Side-chain swaps in a minibinder against a Nostocales N-acetyltransferase domain-containing protein

The target, an N-acetyltransferase domain-containing protein: MRIYRSQDRDSIIQMIDSIYKEYGDFIYLEGYDRDLLDIENNYFSNGNFWVETANNDDNKIIGSIAVKKELDYEDTALMKRFYLLPQYRGLGLAETLHDTVINWCKKNQISKLHLWSDTRFTRAHFFYQKNGYERGEMIDRNDGAMPYQEYYFMKLL

The starting binder, 66 residues long: RPPAFFDELSEEGQQRLIAFRARYEERFDEILADPSLSGEERGRAILEFLREDRRAFIELVAELRR

Modelled complex:
Amino acid sequence: MRIYRSQDRDSIIQMIDSIYKEYGDFIYLEGYDRDLLDIENNYFSNGNFWVETANNDDNKIIGSIAVKKELDYEDTALMKRFYLLPQYRGLGLAETLHDTVINWCKKNQISKLHLWSDTRFTRAHFFYQKNGYERGEMIDRNDGAMPYQEYYFMKLL
Amino acid sequence: RPPAFFDELSEEGQQRLIAFRARYEERFDEILADPSLSGEERGRAILEFLREDRRAFIELVAELRR
């Protein structure tokens, strides 16, 4: 587990595209995924971006998580880019990634953490509910490669 | 909970998708490791590869859904 560095960008794109392919989907850098083309400018001024690496290769990205403060709500943060390759799931790594964001939130006086999660990511939904998130509204989105839907999740800290 | 697209495929379909992903990772890694490319050239090569891979993936998904 470490902070993102610029040389990780393409490996992160590779990982996320691979995960989307589990769902018959793919990365859409022209739209929803364009933040990945400039992670530093999208995350570091008001948040952070972390990666999980393989035990035997610090250059192999196996997971990610990010967070940034909401512009209009000083005590609210948006969690994003929470991914883990399927062969590394069920090993406690999702909890480690999530704890990193929770600790960041505490250090930054965040009282509300929320996110939007694709309705297809049912493993992630289980994780959020197990960790005290409340599920809210569903919305339709059309900025991906294909139309998709998201659930709102939020947690008071 | 609803299964992922992969989990709904036949055994043959799963093996085809696994093989596709293995070739995807190999080709992606080859571009990442190419010492003849500058960072900018590498970024452009990756975007071009992703467009080509996207076309192939769409075809594969269409076949698997038939």

The site includes a helical stretch of the target bearing Asp10, Gln14, Asp17, Ser18, Lys21, Glu22 and Tyr23, and the following loop from Gly24 to Glu30. The binder's first helix lies along the helical stretch, and its second touches both that stretch and the loop. Its N-terminal loop reaches target residues Glu22 to Gly24 and a separate patch around Thr122. All structures and outcomes here are computed predictions, not laboratory measurements. Each round alters the parent sequence, meaning the best design so far, and is judged against it.

Round 1 makes the swap F28M, and the variant is predicted to bind far less tightly than the parent sequence. Binder Phe28, in the first helix, rests against target Asp10 and Gln14. With methionine, the binder cannot be placed reliably, so there are no new contacts to compare. A flat, rigid ring may supply packing that a flexible chain cannot. Phe28 stays.

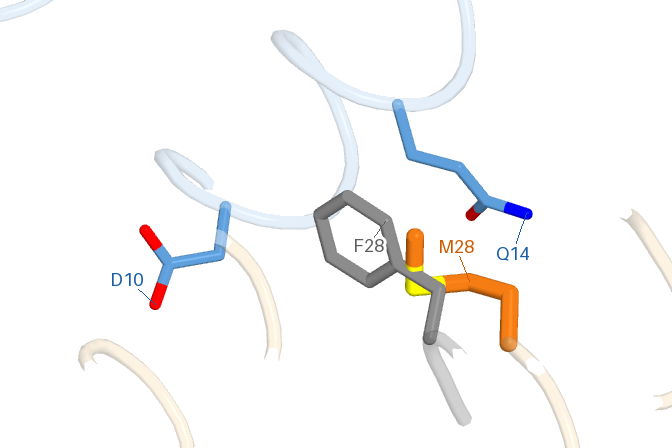
F28M beside target Asp10 and Gln14, with the old side chain gray, the new one orange and target residues blue. Each close-up shows one of several predicted models, with close polar atoms joined by dashes; the description keeps to bonds found in a majority of the models.

Round 2 tries F20Y, and of the two sequences the variant is by far the better predicted binder. Either ring at this first-helix position only grazes target Lys21. Nearby, binder Tyr24 gains packing against Lys21 and binder Glu25 gains a hydrogen bond to target Ser18, although some contacts elsewhere lapse. The added hydroxyl may help indirectly, by changing how the helix sits. F20Y enters the parent sequence.

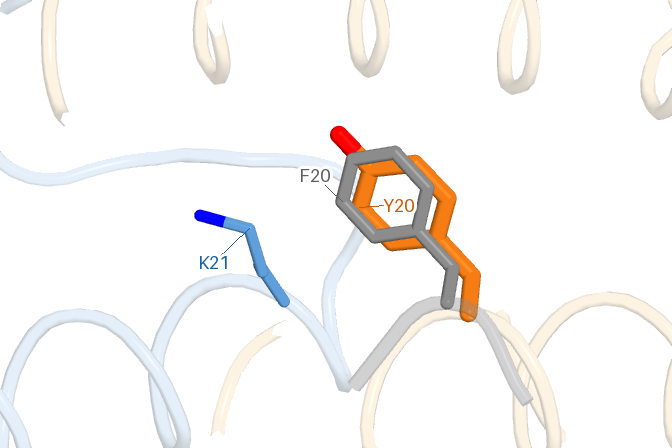
F20Y with target Lys21.

Round 3 combines Y20M+D29E, which appears in the model to leave the binder much worse at binding. Met20 has no lasting contact with the target, while Glu29, also in the first helix, keeps the hydrogen bond that aspartate makes to target Gln14. The binder's N-terminal loop loses contacts with target Glu22 and Tyr23. This round cannot separate losing the ring from lengthening the acid, and neither swap is kept.

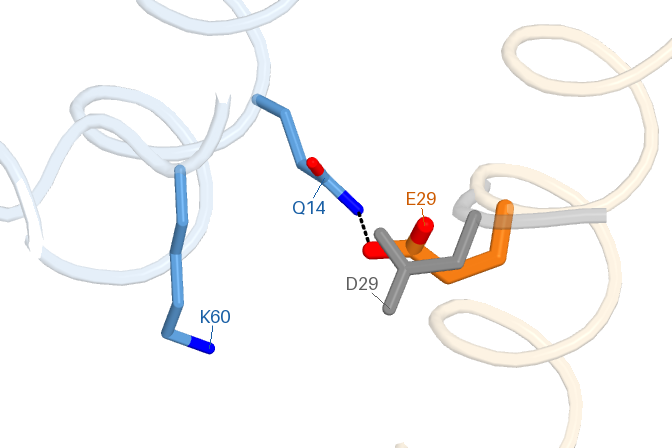
D29E with target Gln14 and Lys60.

For round 4, R54V+F57D, the computed verdict is much worse. In the parent's second helix, Arg54 lies against target Phe26 and forms a salt bridge with Glu30, while Phe57 covers target Lys21, Gly24 and Asp25. The variant has no dependable placement. It removes both a charge pair and an aromatic surface, and either loss could be responsible. Both swaps are dropped.

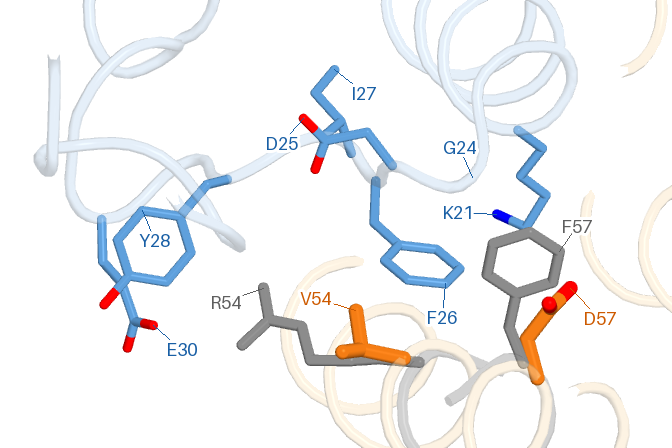
R54V+F57D with target residues including Lys21, Gly24, Asp25, Phe26 and Glu30.

Round 5 introduces F5L, and the predicted consequence for complex formation is a gain. Like phenylalanine, Leu5 in the binder's loop nestles against target Tyr23 and Gly24, but its backbone also hydrogen-bonds to that of target Glu22. The smaller hydrophobic side chain may let the main chains meet more comfortably. Binder Tyr20 also gains a hydrogen bond to target Lys21, though binder Phe6 loses its backbone bond to Glu22. F5L is carried forward with F20Y.

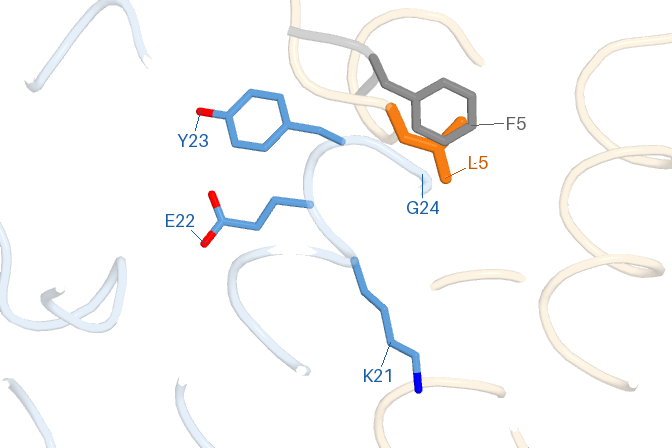
F5L with target Lys21, Glu22, Tyr23 and Gly24.

In round 6, the P2L variant is expected to bind worse. Binder Pro2 sits against target Arg120 and Thr122, whereas leucine only brushes Tyr23 and Arg120. Proline restricts its own backbone, which plausibly holds the start of the loop against this patch. The parent sequence keeps Pro2.

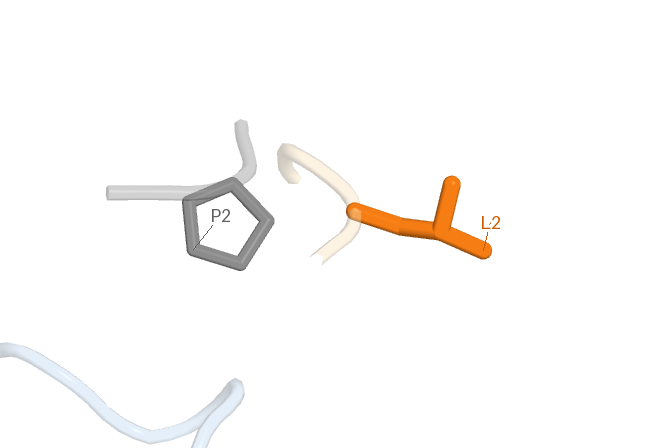
P2L, with the old binder laid onto the new pose and no target residue close enough to draw.

Round 7 makes E25N, which in the model binds less tightly than the parent sequence. From the first helix, binder Glu25 hydrogen-bonds to target Gln14 and Ser18. The shorter, neutral asparagine keeps only the bond to Gln14, and binder Tyr20 loses its bond to target Lys21. Reach, charge or both may matter, and the swap is discarded.

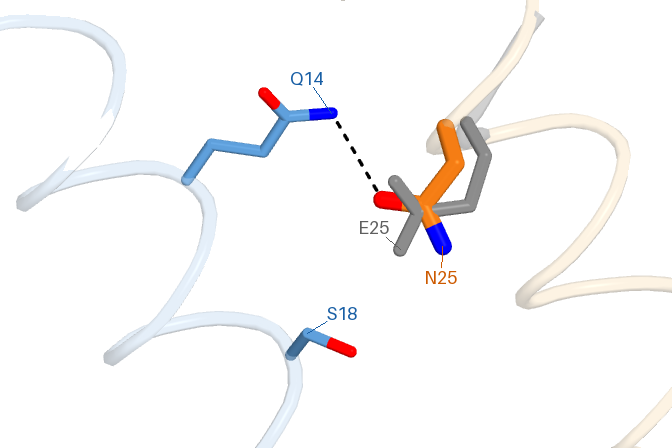
E25N with target Gln14 and Ser18.

Round 8 compares F57H with the parent sequence, and the parent is the better predicted binder by a wide margin. Binder Phe57 spans target Lys21, Gly24 and Phe26, but histidine touches only Phe26. The backbone bond between binder Leu5 and target Glu22 also goes. A smaller, more polar ring seems less able to cover the lysine's hydrocarbon stem and the adjoining glycine. Phe57 stays.

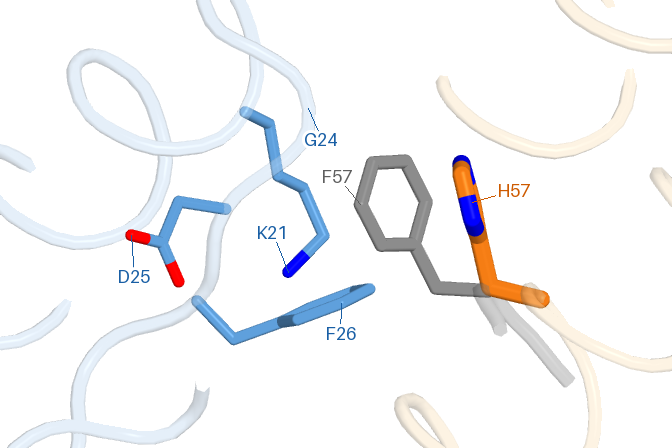
F57H with target Lys21, Gly24, Asp25 and Phe26.

In round 9, R65M appears to leave the modelled binder much worse at binding. Arg65, near the end of the second helix, has only glancing contact with target Tyr23, and methionine has none that persists. Binder Tyr20 loses its bond to target Lys21, but these small changes do not explain so large a loss. Arg65 is retained.

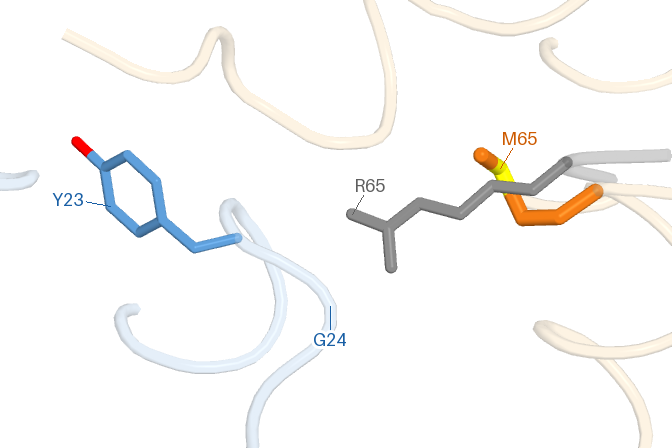
R65M with target Tyr23 and Gly24.

For round 10, L32M, the computed verdict is about the same. Leucine and methionine both reach from the first helix to lean on target Asp10, suggesting that either hydrophobic chain serves. Hydrogen bonds from binder Glu25 to target Ser18 and from binder Asp29 to target Gln14 disappear without evident cost. With no gain, the parent sequence stands.

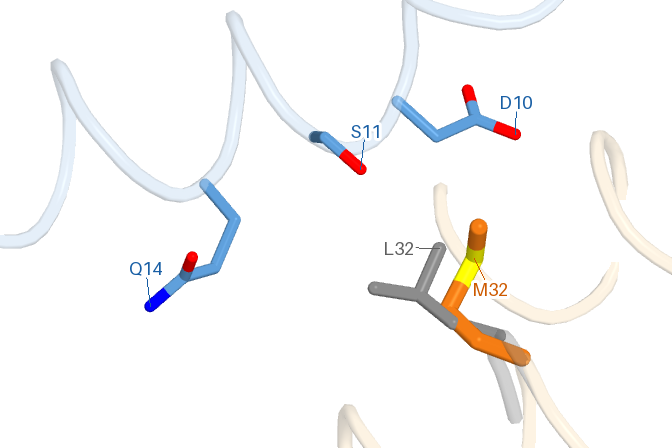
L32M with target Asp10, Ser11 and Gln14.

Round 11 pairs L5A+L47I, and the predicted effect on complex formation is a large loss. Binder Ala5 gives up both the packing against target Tyr23 and Gly24 and the backbone bond to Glu22. In the second helix, Ile47 skims target Leu29 and Leu37 just as leucine does. The contacts suggest that alanine is too small to anchor the loop, but neither swap is tested alone, so the cause remains open. Neither is kept.

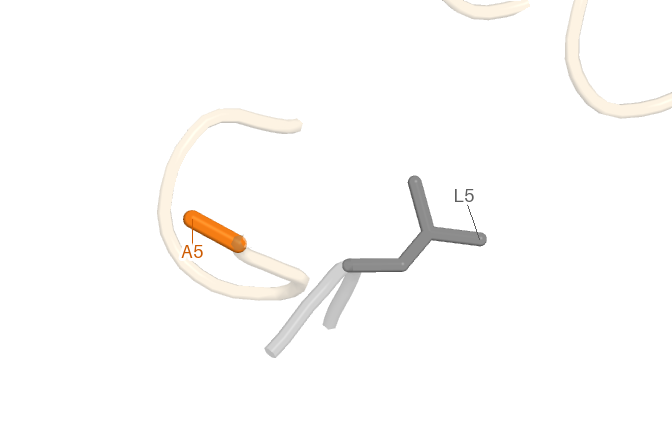
L5A, with the old binder superimposed on the new pose and no target residue near enough to show.

In round 12, the E25Q variant is predicted to bind worse. Binder Gln25 hydrogen-bonds to target Gln14 but, like asparagine, misses Ser18, and binder Asp29 loses its bond to Gln14. Since glutamine matches glutamate in length, reach alone cannot account for both results. The carboxylate itself seems to be preferred, and Glu25 stays.

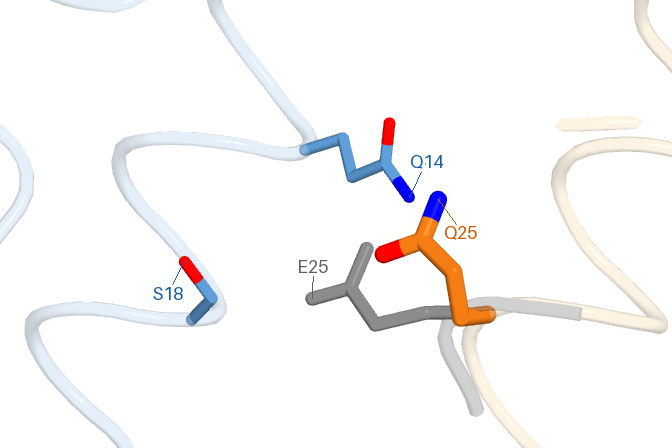
E25Q with target Gln14 and Ser18.

Round 13 makes D29E by itself, and the variant is computed to bind far less tightly than the parent sequence. Binder Asp29 hydrogen-bonds to target Gln14, whereas Glu29 now finds no stable partner. Binder Glu25 also loses its bonds to target Gln14 and Ser18. The charge is unchanged, so the extra methylene probably disturbs this polar cluster. D29E may therefore have contributed in round 3, although its bond to Gln14 survives there. The swap is dropped.

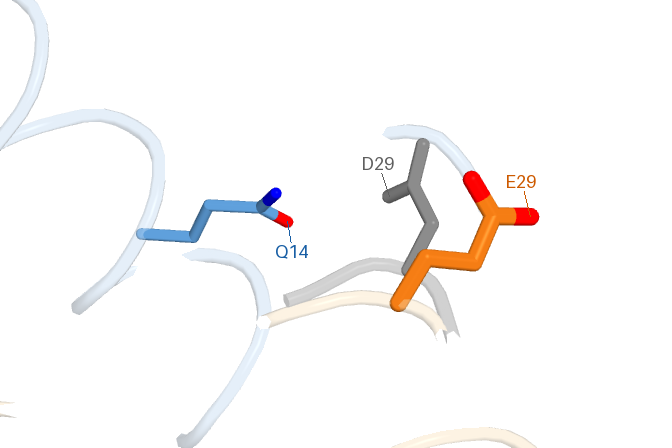
D29E with target Gln14.

Round 14 tries D53R, and of the two the parent sequence is much the better predicted binder. Asp53, in the binder's second helix, forms a salt bridge with target Lys21 while lying near the like charge of target Asp17. Arginine might seem a good partner for Asp17, yet the variant yields no trustworthy complex. Putting a bulky positive group beside Lys21 presumably costs more than relieving the repulsion gains. Asp53 stays.

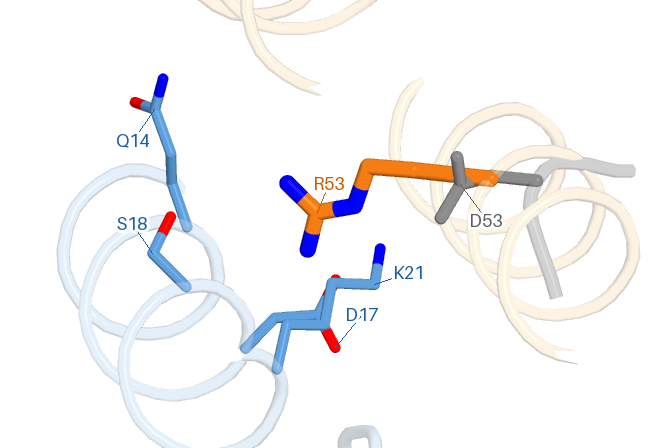
D53R laid onto the earlier design's pose, with target Gln14, Asp17, Ser18 and Lys21.

In round 15, F6A appears in the model to leave binding no better or worse. Phenylalanine and alanine alike make only marginal contact with target Glu22, so this ring in the binder's loop seems to add little to the interface. Binder Tyr20 loses its bond to target Lys21 here too, a reason not to blame other losses on that bond alone. The parent sequence is unchanged.

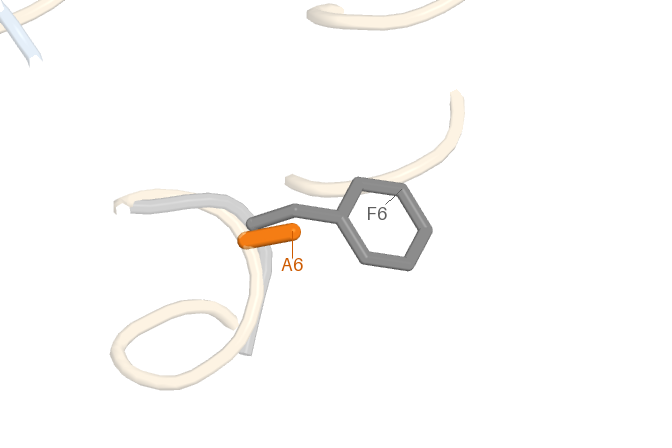
F6A, with no target residue close enough to draw.

For round 16, R21M+I46V, the computed verdict is better. In the first helix, binder Arg21 only grazes target Ser18, Lys21 and Glu22, whereas Met21 settles against Ser18 and Lys21. In the second, Val46 keeps isoleucine's contact with target Asp10. Binder Tyr24 and Leu50 gain packing against target Lys21 and Ile27 respectively, while binder Glu25 loses its hydrogen bonds. An uncharged chain may suit the lysine's surroundings better than arginine, but the gain can be assigned only to the pair. Both swaps are carried forward.

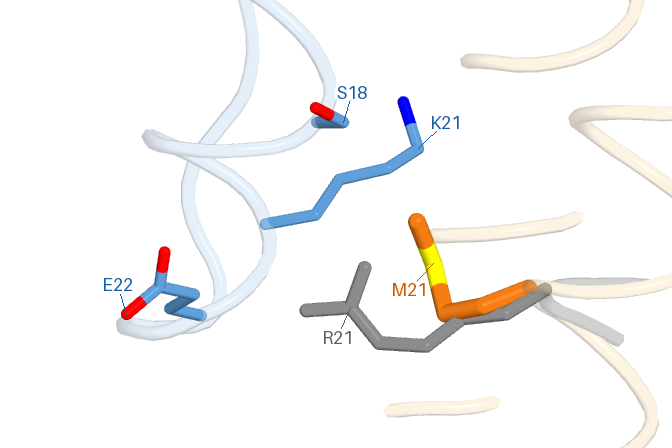
R21M with target Ser18, Lys21 and Glu22.

Round 17 introduces V46G+R54I, and the predicted consequence is a large loss in complex formation. In the parent, binder Val46 meets target Asp10, and binder Arg54 engages target Phe26 and Glu30. The variant cannot be positioned with confidence. Glycine removes a side chain and tends to destabilize helices, while isoleucine cannot form a salt bridge, so either could contribute. Neither is kept.

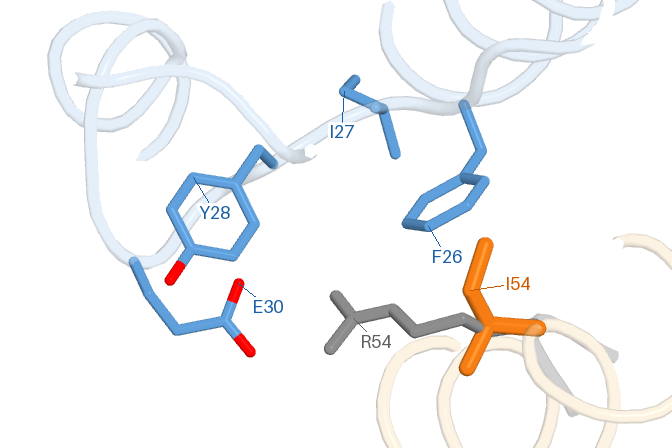
R54I laid onto the earlier design's pose, with target Phe26, Ile27, Tyr28 and Glu30.

The best design overall is that of round 16, carrying F5L+F20Y+R21M+I46V. It is predicted to bind far better than the starting binder, and its interface is modelled with confidence.

Its sequence: RPPALFDELSEEGQQRLIAYMARYEERFDEILADPSLSGEERGRAVLEFLREDRRAFIELVAELRR

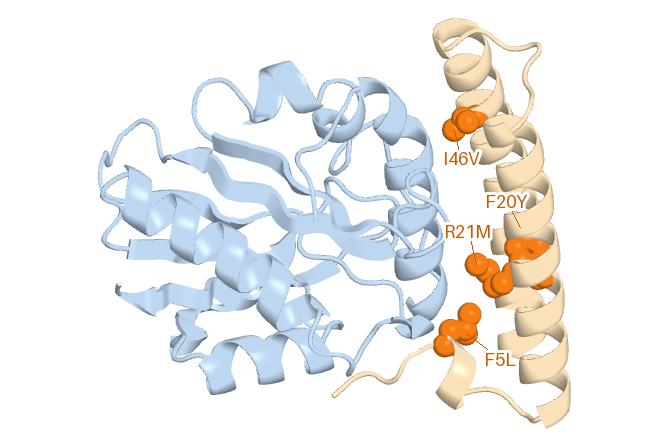
The whole final complex, with the target pale blue, the binder pale orange and the side chains that differ from the start as orange spheres.

Against this target, the predictions favor nonpolar packing around target Lys21 together with an acid to meet its charge. Binder Met21, Tyr24 and Phe57 supply the packing, Asp53 supplies the salt bridge, and tyrosine is preferred at nearby position 20. Around target Gln14 they favor an aromatic ring at binder position 28, glutamate at 25 and the shorter aspartate at 29, with aliphatic side chains at 32 and 46 against target Asp10. In the binder's loop they favor a rigid Pro2 near target Arg120 and Leu5 against target Tyr23 and Gly24. Binder Arg54 links target Phe26 and Glu30, though it is only ever changed alongside another residue, and binder Arg65 is favored for reasons the contacts leave unclear.

The predictions disfavor a positive charge at binder position 53, a smaller polar ring at 57, methionine at 28 or 65, an amide at 25, a longer acid at 29 and leucine at 2. They tolerate alanine at position 6 and methionine at 32, without gain from either.